Scientist: The target is a fibronectin type-III domain of human receptor-type tyrosine-protein phosphatase beta.

Its sequence is: PEPVKDLTLRNRSTEDLHVTWSGANGDVDQYEIQLLFNDMKVFPPFHLVNTATEYRFTSLTPGRQYKILVLTISGDVQQSAFIEGFTV

The starting design, a 91-residue minibinder, is: SKRLQRRKREASDANVAVIAYLMKNARGEEGERLKRMQYRAYHALDNFLAEDTLEALEELLRAVEELEKALPIPEVREFRRALEAARREMQ

Computed backbone of the complex, before any changes:
């Protein structure tokens, strides 16, 4: 599979990060979104339907830089895109 | 150190497991209380990972110990145990 397109940080606050994307080309079974701090997962990976184009993280720690990873999953293969987001 | 980094990863994985448990099982007023206690532990973990100090780790241990008293499940015990191991690596 291919990564999602146009992964973009739309909004941020002291505790929230909102990201959007355009769906990946090709067959997509589902997406998985991950939030990392210092390369460690700090929330459970969250599975999203294959039509999902956004996700909002809430209740985050202010003043932190996170890595947001969106995996495209098709069968037993995957591909990723990521961006960095930071809370105020 | 490699040993401390391993203990940090174990703690992070345990935190994720506790959150997953609460997402699946927390209900009502007691569930909301447990989520608030988990929220405190999550923020303390982020602080420890950012600061890498014994002071931050001790605050995190206090939050997890409080949570364990209210929610004595294996996932929270593993969270505490990983943090105690991290403390030993830092002393």
């Amino acid at each position: 599979p291919e990564p999602v397109k146009d992964l973009t940080l739309r909004n941020r606050s002291t505790e929230d990060l909102h990201v959007t994307w355009s769906g990946a080309n090709g067959d997509v079974d589902q997406y998985e979104i991950q939030l990392l701090f210092n390369d460690m997962k700090v929330f459970p990976p969250f599975h999203l339907v294959n039509t999902a184009t956004e996700y909002r993280f809430t209740s985050l720690t202010p003043g932190r830089q996170y890595k947001i990873l969106v995996l495209t999953i098709s069968g037993d293969v995957q591909q990723s895109a990521f961006i960095e987001g930071f809370t105020v | 150190s490699k040993r401390l980094q391993r203990r940090k990863r174990e703690a992070s994985d345990a935190n994720v497991a506790v959150i997953a448990y609460l997402m699946k099982n927390a209900r009502g007023e007691e569930g909301e209380r447990l989520k608030r206690m988990q929220y405190r532990a999550y923020h303390a973990l982020d602080n420890f990972l950012a600061e890498d100090t014994l002071e931050a780790l001790e605050e995190l241990l206090r939050a997890v110990e409080e949570l364990e008293k209210a929610l004595p499940i294996p996932e929270v015990r593993e969270f505490r145990r990983a943090l105690e191991a991290a403390r030993r690596e830092m002393q």

What is the site like?

Colleague: It consists mostly of loops, with some adjoining strand, and mixes hydrophobic, polar and charged side chains. All structures and substitution effects here are computed predictions, not measurements. The starting design has no reliably predicted position on the target.

Scientist: Trial 1 combines R9V and V16E in the binder's first helix with D46Q in its second. What happens?

Colleague: It underperforms the start in silico. Neither design docks convincingly, so contacts cannot explain why. The start remains the running best.

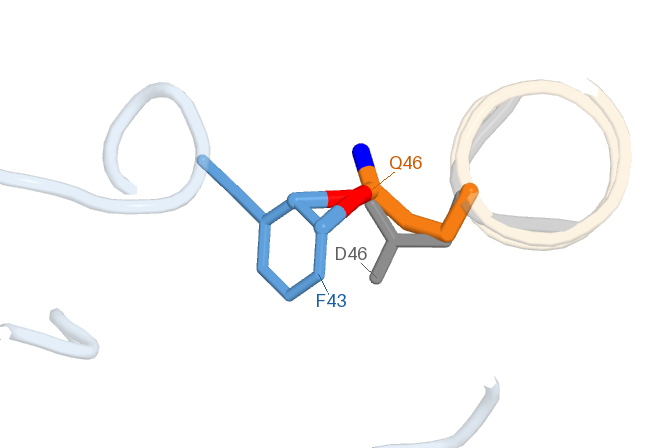
D46Q near target F43, with the old binder laid onto the new pose, the old side chain gray, the new one orange and target residues blue. These views use one predicted model apiece and draw its polar contacts as dashes; the description keeps to bonds found in a majority of the models.

Scientist: What about trial 2, Y39Q in the second helix?

Colleague: Predicted binding is essentially unchanged. Exchanging the aromatic ring for an amide leaves the binder's placement uncertain, and the substitution is not kept.

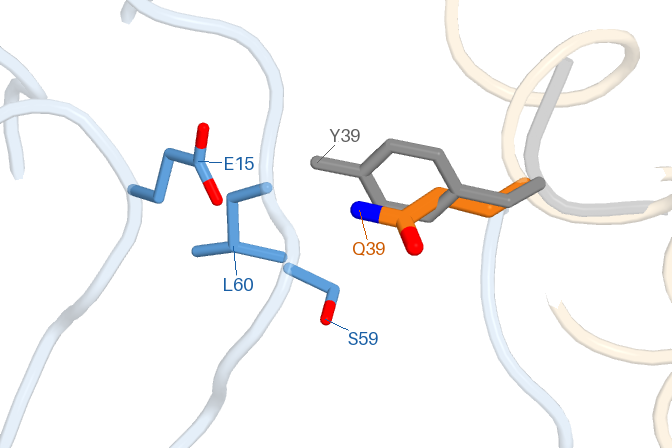
Y39Q with target E15, S59 and L60.

Scientist: Trial 3 makes D46V in the same helix.

Colleague: Predicted binding is greatly improved, and this becomes the running best. The binder now adopts a defined position, with its V46 against target F37, T61 and R64. Valine probably suits the ring of F37 and the nonpolar parts of the other side chains, whereas a charged aspartate is costly to shield from water.

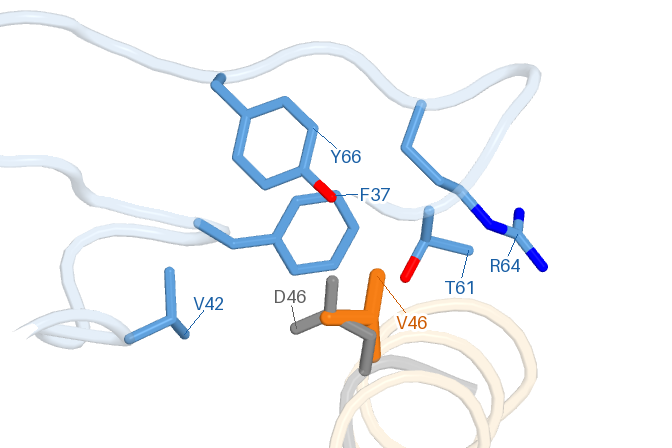
D46V with target F37, V42, T61, R64 and Y66.

Scientist: How does trial 4 fare, with Q5M, K8Y and V16Q in the first helix?

Colleague: It underperforms the running best by a wide margin, and the docking becomes uncertain. Beforehand, binder Q5 grazes target M40, binder K8 rests on that methionine, and binder V16 nestles against target K41, V42, F43 and P44. A polar glutamine may disrupt that largely hydrophobic fit, but the substitutions cannot be judged separately.

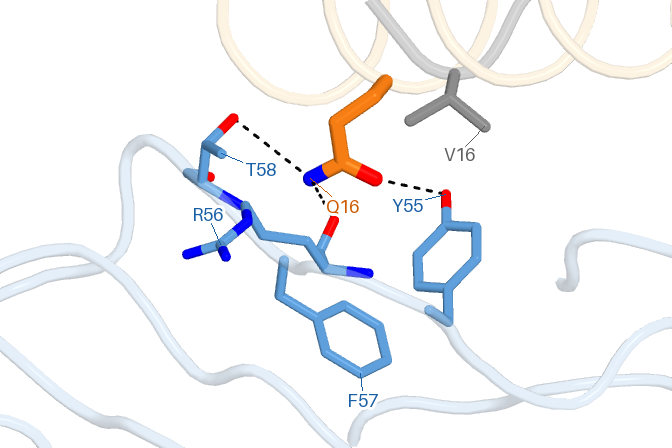
V16Q with target Y55, R56, F57 and T58, the old binder laid onto the new pose.

Scientist: Trial 5 combines V16L with H43R and A50G in the second helix.

Colleague: The set is predicted to be very harmful, again leaving no dependable placement. In the running best, binder H43 touches target L60 and hydrogen-bonds to T61, while binder A50 meets target F37 and R64. Leucine could crowd the valine's niche, arginine could forfeit the hydrogen bond, and glycine removes a methyl group and tends to loosen helices. Any of these might contribute.

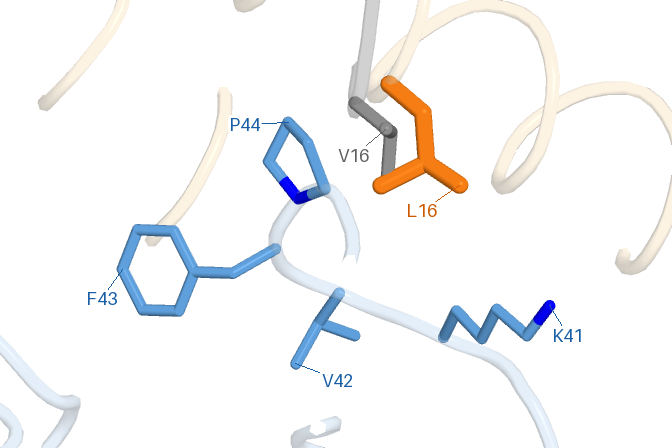
V16L with target K41, V42, F43 and P44.

Scientist: And H43Q alone, in trial 6?

Colleague: Predicted binding is reduced. The glutamine still touches target L60 and T61 and hydrogen-bonds to the backbone of target S59 and L60. Despite further gains along the first helix, hydrogen bonds disappear between binder Y42 and target Y66, and between binder L49's backbone and target N38. The binder may settle into a less favorable position.

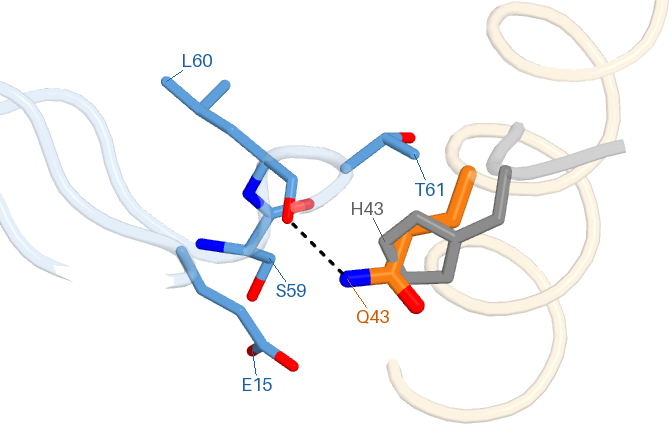
H43Q with target E15, S59, L60 and T61.

Scientist: Trial 7 has V18I in the first helix, with Y42F and V46D in the second.

Colleague: This one underperforms in silico. Binder position 18 makes no lasting contact either way. Binder F42 stays against target V42 and L60 but lacks the hydroxyl that bonds to target Y66. Binder D46 hydrogen-bonds to target T61 and Y66 while giving up F37 and R64, and binder E51 loses its salt bridge to target R64. Losing valine's packing is a plausible cause, given trial 3, though aspartate does permit docking here.

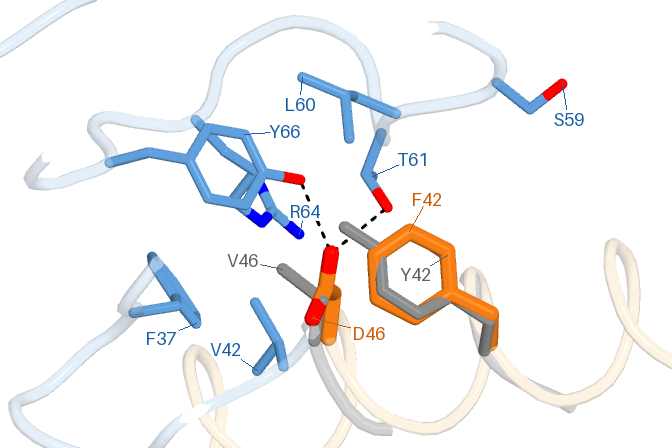
Y42F and V46D with target F37, V42, L60, T61, R64 and Y66.

Scientist: What does H43M do in trial 8?

Colleague: It is predicted to be harmful. Methionine only brushes target T61 and does not reproduce histidine's hydrogen bond. Binder V46 also leaves that threonine, and binder K8 and S12 leave target M40. A flexible nonpolar chain seems a poor replacement for the polar ring.

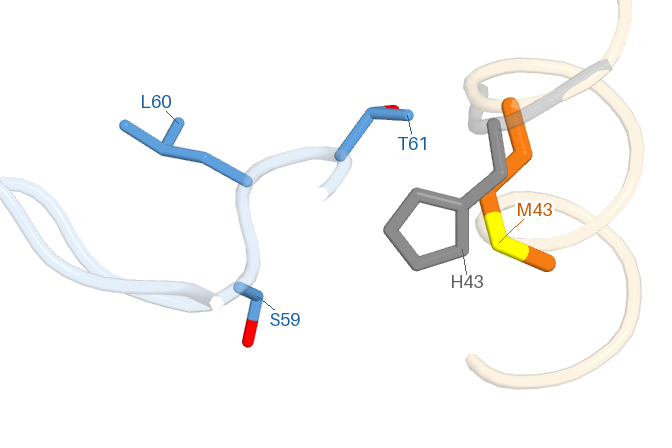
H43M with target S59, L60 and T61.

Scientist: Trial 9 is Y42L.

Colleague: It outperforms the running best in silico, so it is carried forward with D46V. Tyrosine lies against target V42 and L60 and hydrogen-bonds to Y66; leucine instead meets target F43, which binder I19 no longer touches. A purely nonpolar side chain may suit this hydrophobic patch, although the contacts alone do not explain the gain.

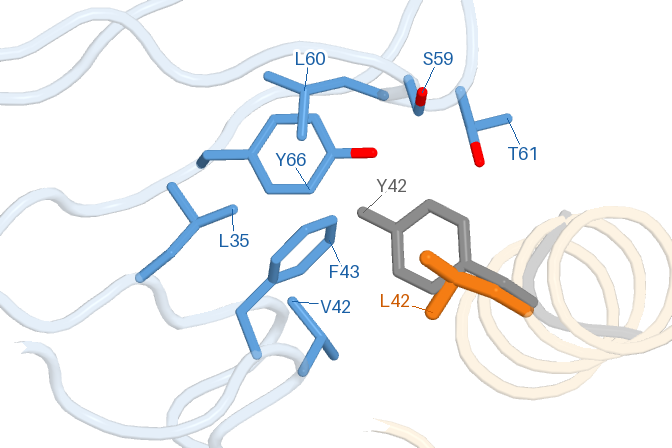
Y42L with target V42, F43, L60 and Y66.

Scientist: How about L49T, farther along the second helix, in trial 10?

Colleague: Predicted binding drops. Leucine covers target F37 and M40, with its backbone hydrogen-bonded to target N38. Threonine touches the same residues without that bond, and binder K8 and V16 lose some packing. The smaller, more polar side chain probably covers this greasy surface less well.

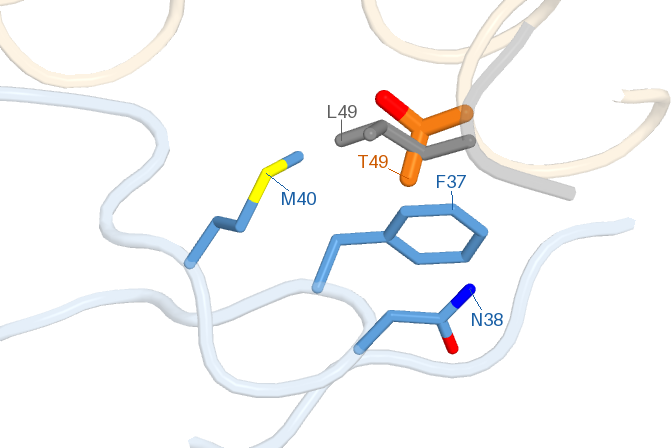
L49T with target F37, N38 and M40.

Scientist: Trial 11 puts M23R in the first helix.

Colleague: That is predicted to be harmless, with no clear benefit, and is not kept. Methionine contacts target F46, while arginine reaches both F46 and P44. Its long hydrocarbon stem may stand in for methionine.

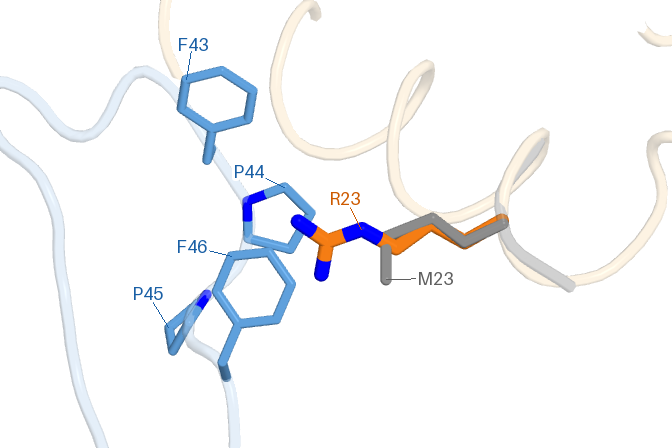
M23R with target F43, P44, P45 and F46.

Scientist: What comes of trial 12, N47W in the second helix?

Colleague: The design underperforms in silico. Asparagine hydrogen-bonds to target R64, which tryptophan only skims. Binder E51 also loses its salt bridge to that arginine, binder N15 its hydrogen bond to target V42's backbone, and binder L42 its contact with target F43. The bulky ring may unsettle the wider interface.

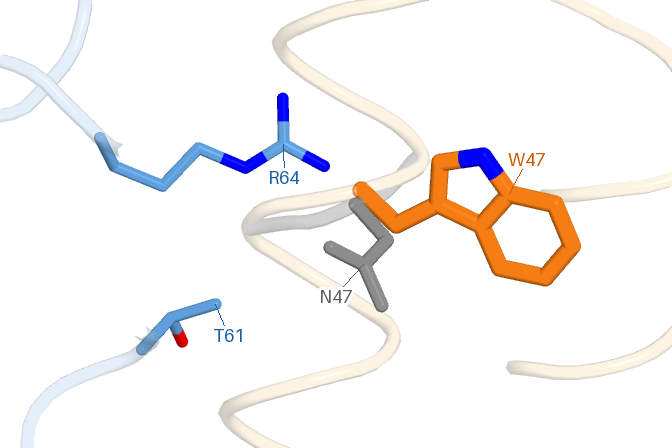
N47W with target T61 and R64.

Scientist: And N47Y, in trial 13?

Colleague: Predicted binding is reduced here too. Tyrosine hardly engages target R64, and the same contacts vanish elsewhere. Together, these trials suggest that a small hydrogen-bond acceptor suits the arginine better than a large aromatic ring does.

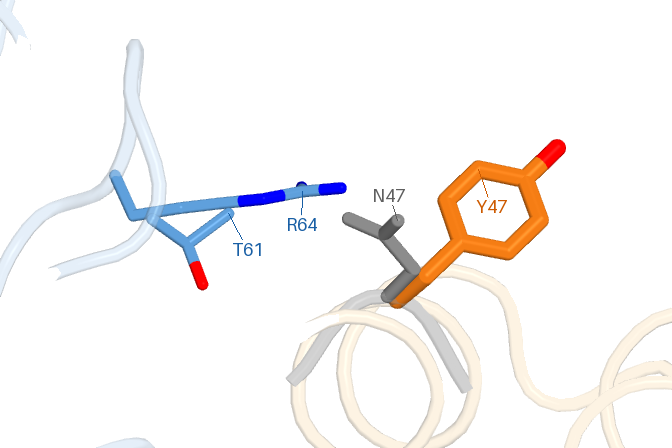
N47Y with target T61 and R64.

Scientist: Trial 14 makes I19Y in the first helix.

Colleague: Predicted binding falls sharply. Isoleucine sits against target P44. Tyrosine touches both P44 and F43, and binder Y39 gains hydrogen bonds to target S59. These added contacts do not account for the loss; the ring may simply be awkward to accommodate.

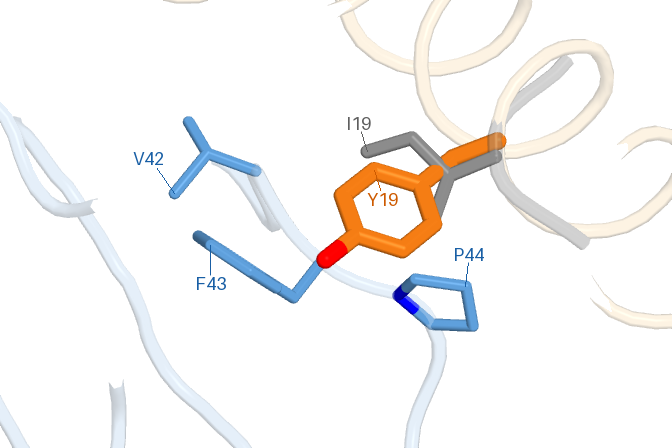
I19Y with target V42, F43 and P44.

Scientist: Trial 15 joins I19M and its neighbor A20M with H43N. What is the result?

Colleague: Together they are predicted to be harmful. Both methionines lie against target P44, and binder M19 also reaches target F43. Asparagine keeps a hydrogen bond to target T61 but lacks histidine's packing there. Binder N15 loses its bond to the target backbone, and binder L42 parts from target F43. No single substitution can be blamed.

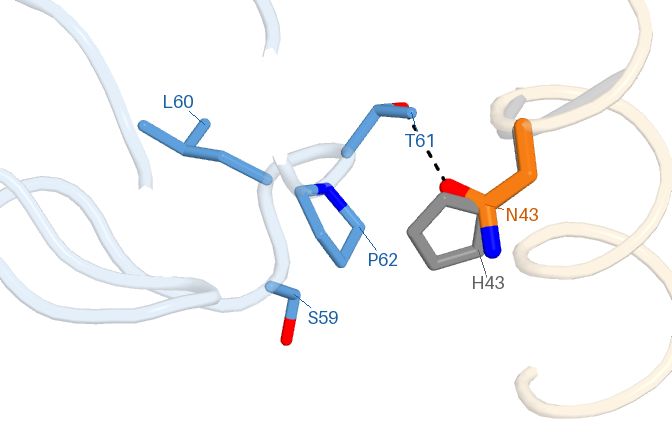
H43N with target S59, L60, T61 and P62.

Scientist: Trial 16 combines M23R, Y39R and L42F.

Colleague: Predicted binding is improved, and all three enter the running best. Binder F42 spans target V42, F43 and L60, where leucine meets only F43, and binder I19 regains target F43. Binder R39 rests on target S59 as tyrosine does, while binder position 23 shifts from target F46 to P44. Fuller hydrophobic coverage is a reasonable explanation, and M23R alone is neutral in trial 11, but the credit belongs to the combination.

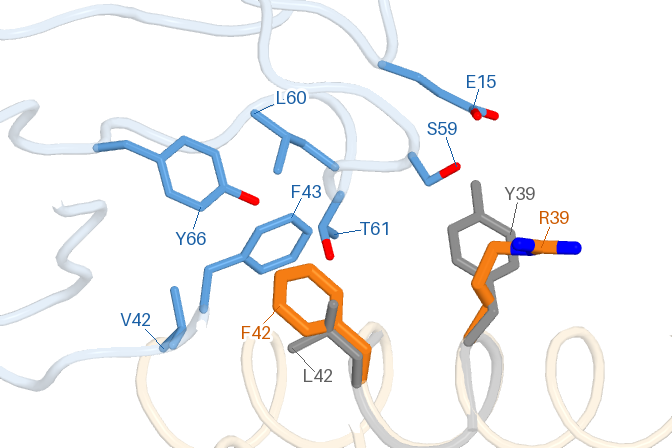
L42F and Y39R with target E15, V42, F43, S59 and L60.

Scientist: What does A20E do in trial 17?

Colleague: It leaves predicted binding about the same, so alanine stays. Glutamate makes only glancing contact with target P44, where alanine sits closely. Binder S12 loses a hydrogen bond to target K41's backbone while binder R9 gains one to target D39's backbone, perhaps offsetting the loss.

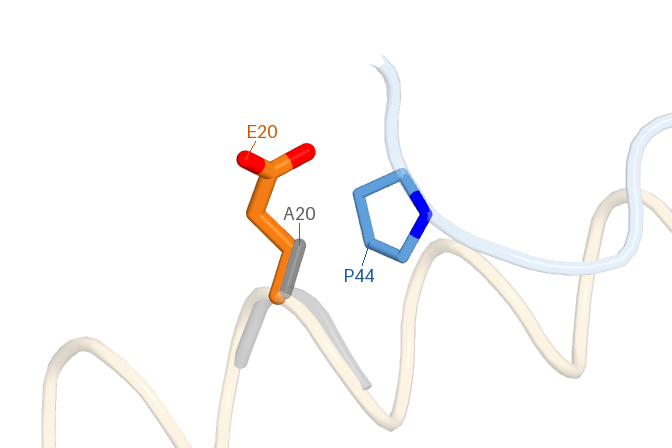
A20E with target P44.

Scientist: Trial 18 is K8W, in the first helix.

Colleague: The substitution is predicted to be harmless but brings no gain, and is not adopted. Tryptophan has less contact with target M40 than lysine does. Binder R9 takes up that packing and binder R39 forms a salt bridge with target E15, which may compensate for lost hydrogen bonds to target T61 and N38.

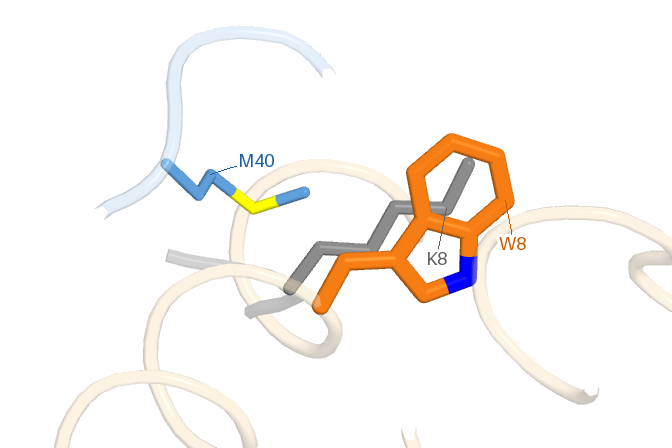
K8W with target M40.

Scientist: And trial 19, E51D in the second helix?

Colleague: Predicted binding is effectively unchanged, and glutamate stays. The shorter aspartate scarcely reaches target R64, so the salt bridge goes, as does binder A50's contact with that arginine. The bridge therefore seems dispensable in this design.

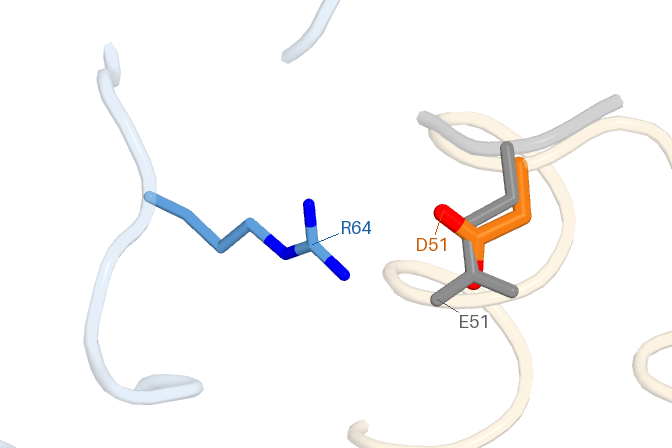
E51D with target R64.

Scientist: Which design is best overall?

Colleague: The one from trial 16, which far outperforms the start in silico and has a confidently predicted interface. Relative to the start, it carries M23R, Y39R, Y42F and D46V.

Its sequence is: SKRLQRRKREASDANVAVIAYLRKNARGEEGERLKRMQRRAFHALVNFLAEDTLEALEELLRAVEELEKALPIPEVREFRRALEAARREMQ

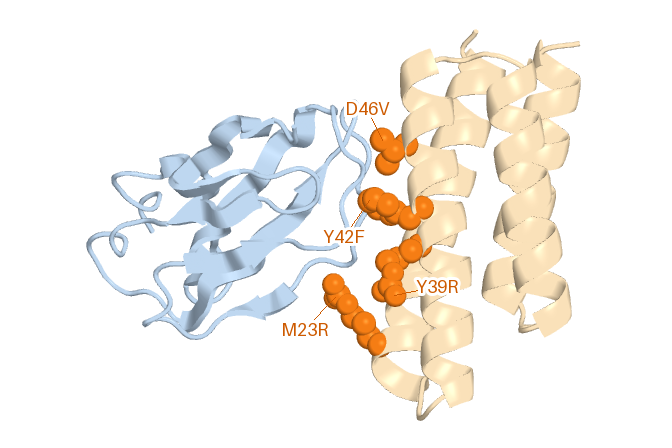
The whole final complex, with the target pale blue, the binder pale orange and side chains that differ from the start as orange spheres.

Scientist: So what does this target want from a binder?

Colleague: The predictions favor two helices presenting a hydrophobic center with polar contacts around it. On the second helix, the clearest preference is for valine over aspartate at binder position 46, facing target F37, T61 and R64. Binder L49 and A50 extend that surface over target F37. Binder position 42 appears to favor a nonpolar side chain, with phenylalanine in the best combination covering target V42, F43 and L60. Alongside these, binder H43 supplies both packing and a hydrogen bond to target T61, and binder N47 offers a small amide to target R64.

On the first helix, the predictions favor modest, branched hydrophobic residues, binder V16 and I19, against the target loop from K41 to P44, while binder S12 and N15 hydrogen-bond to its backbone. The case for V16 is less direct, since it changes only alongside other positions.

Binder positions 8, 20, 23 and 51 each tolerate the single substitution tried. What the predictions disfavor in the binder is tyrosine at 19, large aromatics at 47, threonine at 49, and glutamine or methionine at 43, even when the replacement appears to add contacts.